Biochemist: The target is ribosome maturation factor RimM from Chloroflexota: MTNRVLLDDLLLVGQITLPHGVRGQLKLHTITSRPEHLQRVKTVFIGEGLTPYSLRRAAVHKGAVMIVTLAGVDTREGAEALRGQEVYMRQSDAAPLDEDEYFLHDLPGLNVQTTAGTVVGVVKEVIETGANEVLVVTRPEGGEVLIPMIKDIVKQLDLAGGLVMIDPIPGLLD

The starting design is an 80-residue minibinder: SKFSDPKEYFEYLLKELPDEVKEQAKRILGEKNYDKMVEFSLDNFLDEVKDRGSLDIDKREFLKIFLGALTDFIIAKLNQ

Co-folded model of the target and the binder:
């Protein structure tokens, strides 16, 4: 009996791009909207053979890129051997589908206002950056403003009411 | 791409970004932190070039890289 998990029970997380440093760490370019969830995953499966590795540490490096430490991969040469290979995790370890994926399709056309009641504009589109989404908002007077969808700025999404409520930080709108 | 130097292509793409976007970033971060964010954007751009093995990164993809870096710097500022 093999411990190999069937491919249709695995989710693609991303691809190993480069060794990182000389101690066997790796850059992993993720395709998930929330790469930080890898910090709670214990096992990944790598390459066409779906070889399991214990994921000892995952740290956000830049945007969708994680620095990962795999048990047994302790040298740059060992890390280089994994370059270009795809990385998978079990569906049971995956976070639930991010509500942001469902909301992204609903966001164009919403009205944007500040918590003080000032009209900002209308969402024209959403830019997916790999970590956080950015709203492109067309202002009533013309021009566009970019609004990162982060907790400190976006306070409420009311899809039924057609509203995005923001608390602007200095420089965001002025 | 008609560029062979990734850094030269980055500077071209940065120049082609709408001024309104760059000015908003400067207002939020200030000039010094904007420059640091641009340097971080360059690092991310070079990683993407290396990952692709080519300079085939268009203006839309560059905008995503720039805005990702901007958002990371905003998050960092707000957690200080």

How does it sit?

Structural biologist: On binder helix 2, Val21 and Gln24 meet target Leu146, while Arg27 and Ile28 meet the target's Gly171 loop. Helix 4 lays Leu63, Leu67 and Ile75 across hydrophobic target residues, including Ile127, Val134 and Ile150. All structures and binding effects here are computed from a model's assessment of the interface, not measured.

Biochemist: Would swapping the starting design for the L78K variant improve our hit?

Structural biologist: No, it is a predicted setback. Leu78 on helix 4 touches target Asp152 and Ile169. Lysine forms a salt bridge with Asp152 but leaves Ile169, and the binder shifts. The charge pair apparently cannot compensate.

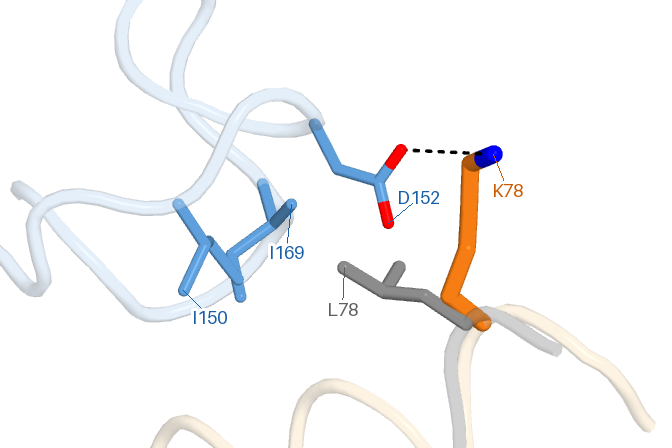
L78K, with the old side chain gray, the new one orange, and target Ile150, Asp152 and Ile169 blue. These views use one predicted model apiece and draw its polar contacts as dashes; the text goes by what most predictions agree on, which may be fewer bonds.

Biochemist: Does I28T+I75V bind more tightly than the incumbent, our best so far?

Structural biologist: No, predicted binding is weaker. Thr28 trades packing against target Gly171 and Leu172 for contact with Ile169 and a hydrogen bond to Gly171's backbone. Val75 still touches target Ile150. Both mutations shed hydrophobic surface, so either could be responsible.

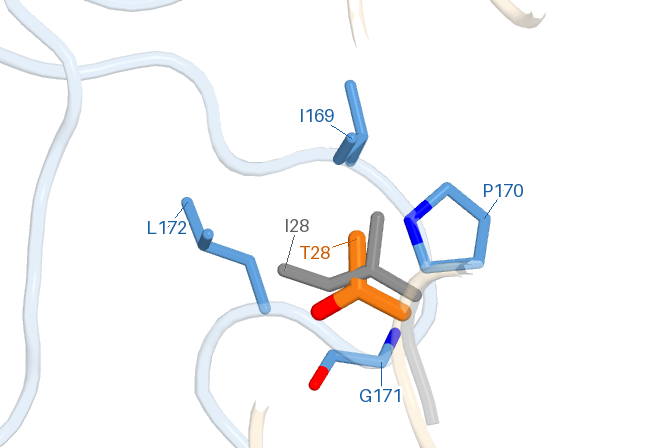
I28T beside target Ile169, Gly171 and Leu172.

Biochemist: Does R27K retain less affinity?

Structural biologist: No, modelled affinity is about the same, so the incumbent stays. The pose moves, but lysine still lies against target Gly171 and Asp174, switching its backbone hydrogen bond from the former to the latter. Either long, positive side chain seems acceptable.

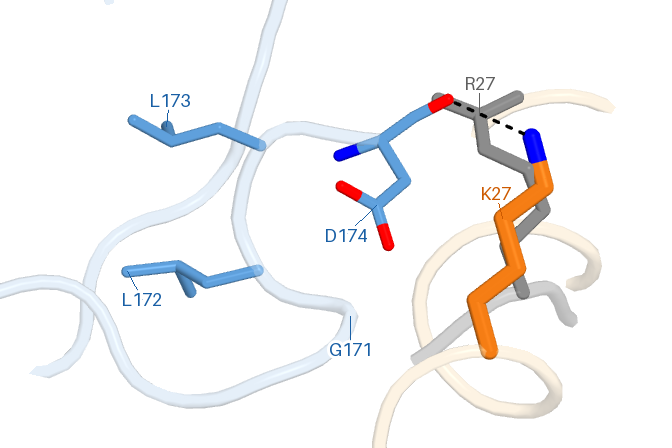
R27K beside target Gly171 and Asp174.

Biochemist: Does I28W leave binding unchanged?

Structural biologist: No, predicted binding drops sharply. Tryptophan adds contacts with target Pro148 and Ile169, but binder Gln24 loses its hydrogen bond to target Leu172, and binder Arg27 its packing against target Gly171. The bulky ring probably disturbs its neighbors.

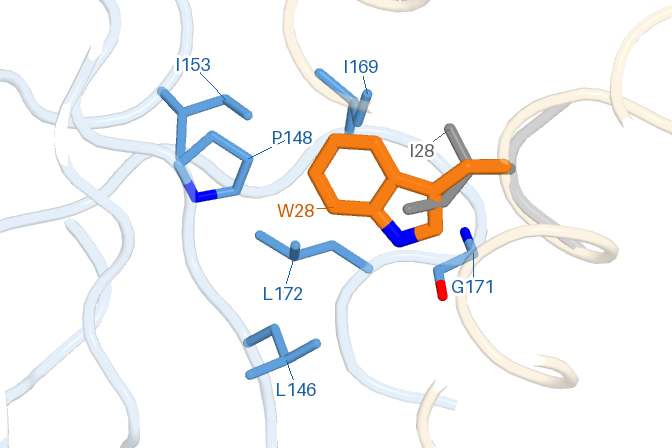
I28W near target Pro148, Ile169 and Leu172, with the old binder overlaid on the new pose.

Biochemist: Would E48Q+L67Y improve our hit?

Structural biologist: No, the prediction is a setback. Position 48 on helix 3 has no lasting target contact either way. Tyr67, like leucine, meets target Ile127, Val134 and Leu146. Its hydroxyl may suit that greasy patch poorly, but the contacts don't identify a cause.

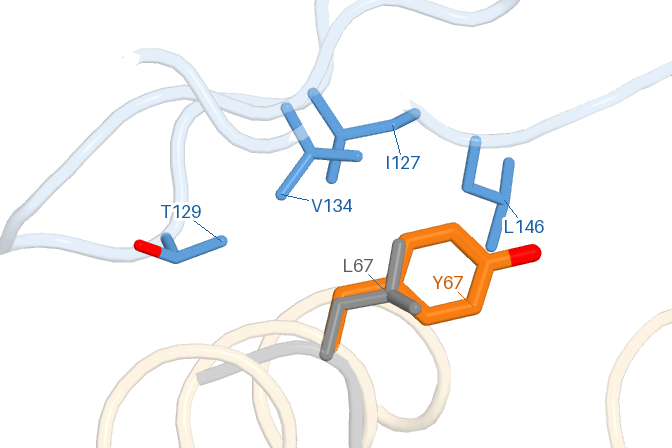
L67Y against target Ile127, Val134 and Leu146.

Biochemist: Does L70W bind more tightly?

Structural biologist: Yes, it is predicted to, and it becomes the incumbent. Leu70 on helix 4 makes no consistent contact, whereas tryptophan reaches target Val134, Leu146 and Pro148, plausibly filling a hydrophobic gap. Binder Ile74 also gains target Ile150, although binder Gln24 loses its bond to target Leu172.

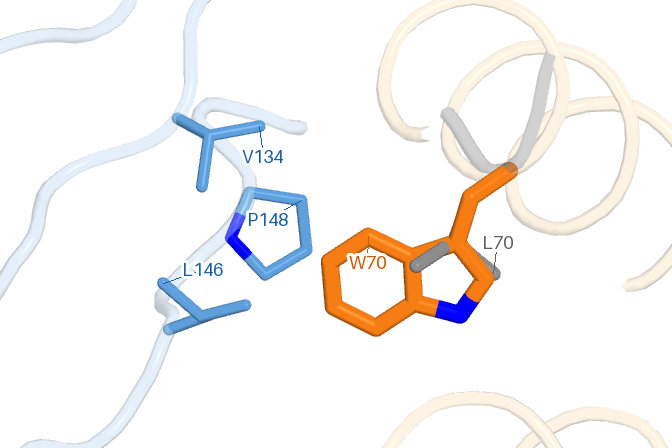
L70W near target Val134, Leu146 and Pro148, with the old binder overlaid on the new pose.

Biochemist: Does W70K retain less affinity than this new incumbent?

Structural biologist: Yes, far less, as modelled. Lysine only grazes target Leu146 and gives up Val134 and Pro148. A flexible, charged side chain seems a poor replacement for a broad ring on this nonpolar surface. Trp70 stays.

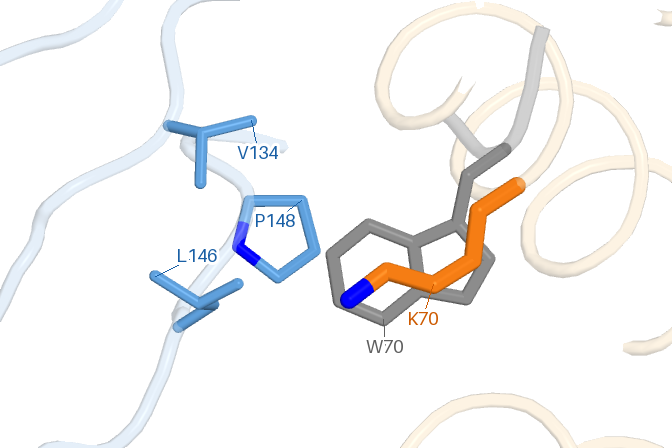
W70K beside target Val134, Leu146 and Pro148.

Biochemist: In the next round, does T71Y leave binding unchanged?

Structural biologist: No, computed binding goes down. Thr71 on helix 4 touches target Asn132 and hydrogen-bonds to its backbone. Tyrosine bonds to target Met149 instead and reaches Pro148 and Ile150, but binder Asp72 loses packing against target Thr43 and Pro52. Accommodating the ring may cost more than it earns.

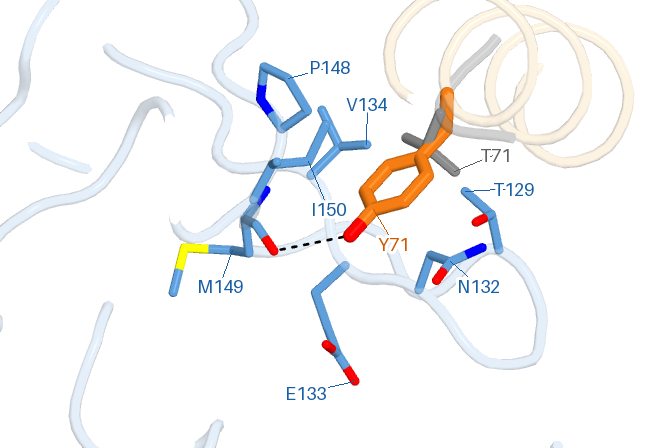
T71Y among target Asn132, Pro148, Met149 and Ile150.

Biochemist: Would swapping the incumbent for its E20W variant help?

Structural biologist: Yes, it is a predicted improvement, and it carries forward. Glu20 on helix 2 merely brushes target Glu144, while tryptophan lies along Glu144, Val145 and Leu146. Covering that strand probably helps, as may removing a negative charge near another. Binder Gln24 also regains its bond to target Leu172.

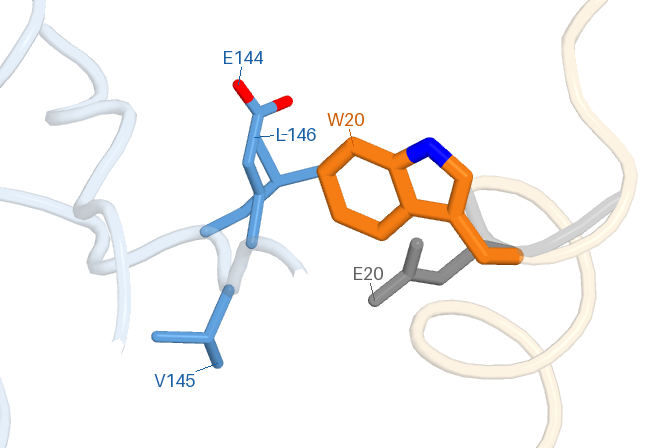
E20W along target Glu144, Val145 and Leu146, with the old binder overlaid on the new pose.

Biochemist: Does Y9L+I28V bind more tightly?

Structural biologist: Yes, modelled binding is tighter, and both mutations are kept. Position 9 on helix 1 has no stable target contact before or after. Val28 keeps target Gly171 and Leu172 and adds Ile169. A compact nonpolar residue may fit this loop well, but this round cannot separate the two effects.

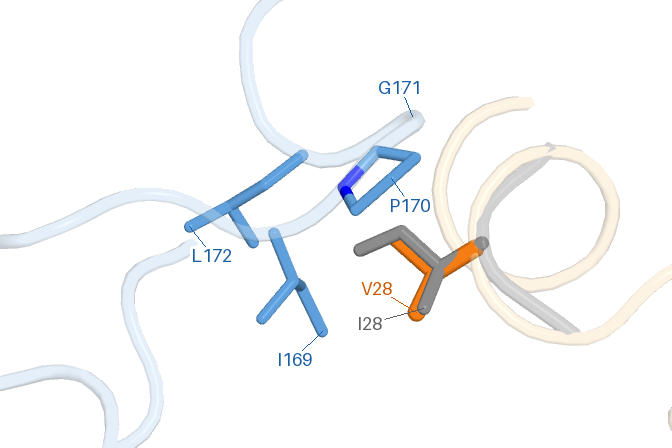
I28V near target Ile169, Gly171 and Leu172, with the old binder overlaid on the new pose.

Biochemist: Does D43E retain less affinity?

Structural biologist: No, it is expected to retain about the same, and it is not adopted. Asp43 on helix 3 makes no persistent contact, and the longer glutamate only skims target Ala71, probably too lightly to matter.

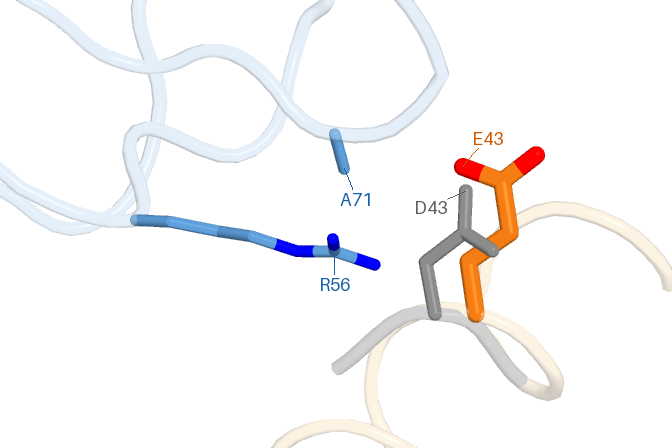
D43E near target Arg56 and Ala71.

Biochemist: Does Q24V+N79W leave binding unchanged?

Structural biologist: No, predicted binding falls. Binder Gln24 rests against target Val145 and Leu146 and hydrogen-bonds to the backbones of Leu146 and Leu172. Valine loses all of that. On helix 4, Trp79 keeps asparagine's contact with target Leu10 and adds Leu50. Losing glutamine's amide is the likelier cause, though it is not isolated here.

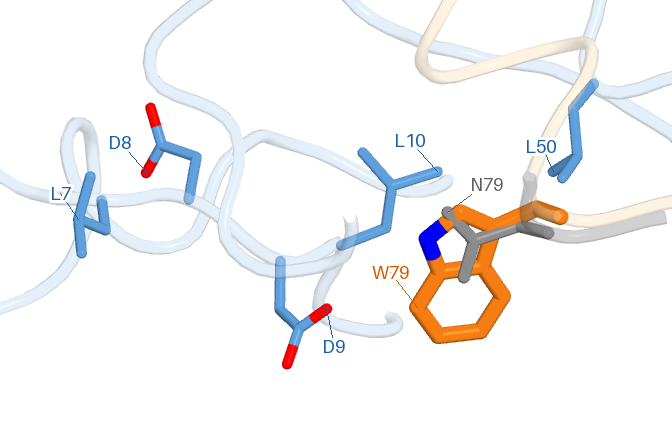
N79W beside target Leu10 and Leu50.

Biochemist: Would F73L improve our hit?

Structural biologist: No, it is predicted to be a lateral change, so the incumbent stands. Phe73 on helix 4 leans on target Pro52, and leucine lets go, suggesting that this contact contributes little.

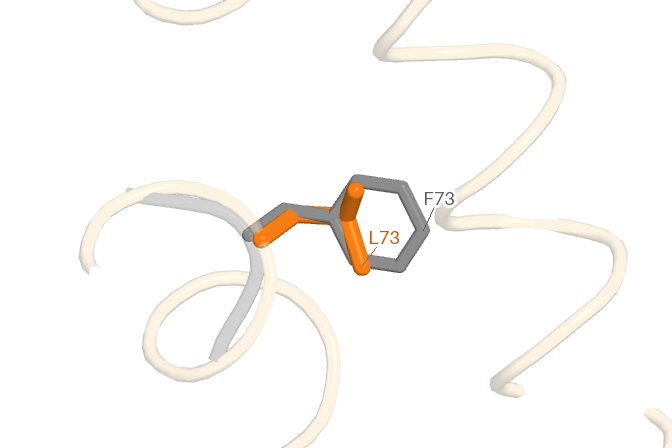
F73L, with the old binder overlaid on the new pose and no target residue close enough to draw.

Biochemist: Does Q24W bind more tightly?

Structural biologist: No, computed binding is far weaker. Tryptophan abandons target Val145 and Leu146 to lie against Leu172, Leu173 and Asp174, without glutamine's backbone hydrogen bonds. Binder Val21 also loses target Leu146, and binder Arg27 its bond to target Gly171. Glutamine's amide appears to tie strand and loop together in a way the ring cannot.

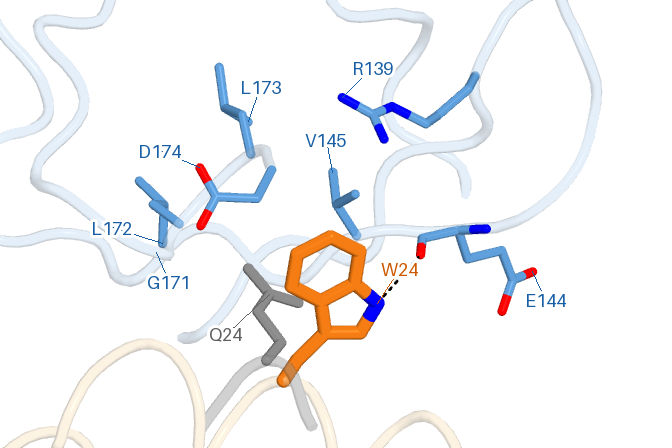
Q24W near target Val145, Leu172, Leu173 and Asp174.

Biochemist: Does I75L retain less affinity?

Structural biologist: No, predicted affinity is about the same, and Ile75 stays. Both isomers touch target Leu10, Arg90 and Ile150. Leucine adds target Asp9, and binder Asp47 gains a hydrogen bond to target Ser54, without evident benefit. Similar hydrophobic bulk seems sufficient.

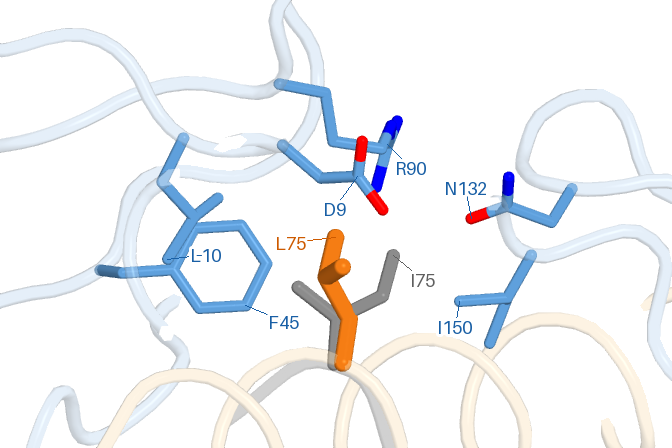
I75L among target Asp9, Leu10, Arg90 and Ile150.

Biochemist: Which design comes out best overall?

Structural biologist: The one carrying Y9L+E20W+I28V+L70W, predicted to bind far better than the start, with a confidently modelled interface: SKFSDPKELFEYLLKELPDWVKEQAKRVLGEKNYDKMVEFSLDNFLDEVKDRGSLDIDKREFLKIFLGAWTDFIIAKLNQ

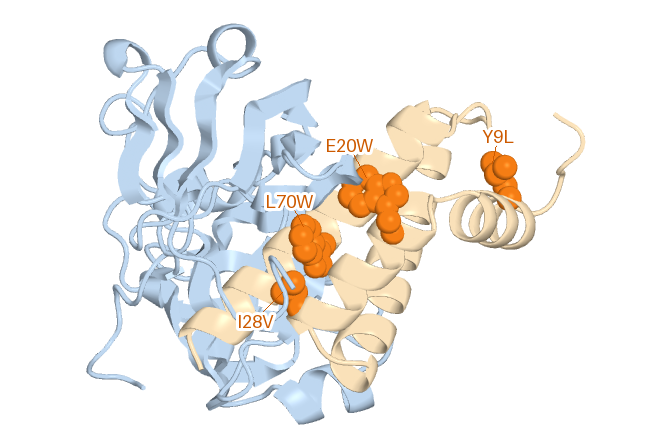
The final complex, with the target pale blue, the binder pale orange and the mutated side chains as orange spheres.

Biochemist: So what does this target want from a binder?

Structural biologist: The predictions favor hydrophobic cover around target Leu146, with tryptophans at binder positions 20 and 70 alongside Val21 and Leu67. They favor glutamine at 24 to bond with the target backbone, and a modest nonpolar residue at 28, although valine's gain comes paired with Y9L. Threonine fares better than tyrosine at 71, and leucine better than lysine at 78. Binder positions 27, 43, 73 and 75 tolerate the conservative swaps tried.

They disfavor large rings at 24, 28 and 71, and lysine at 70 or 78. Extra contacts alone are not enough: bulk seems to pay where the old side chain falls short of the target, and to cost where it already fits.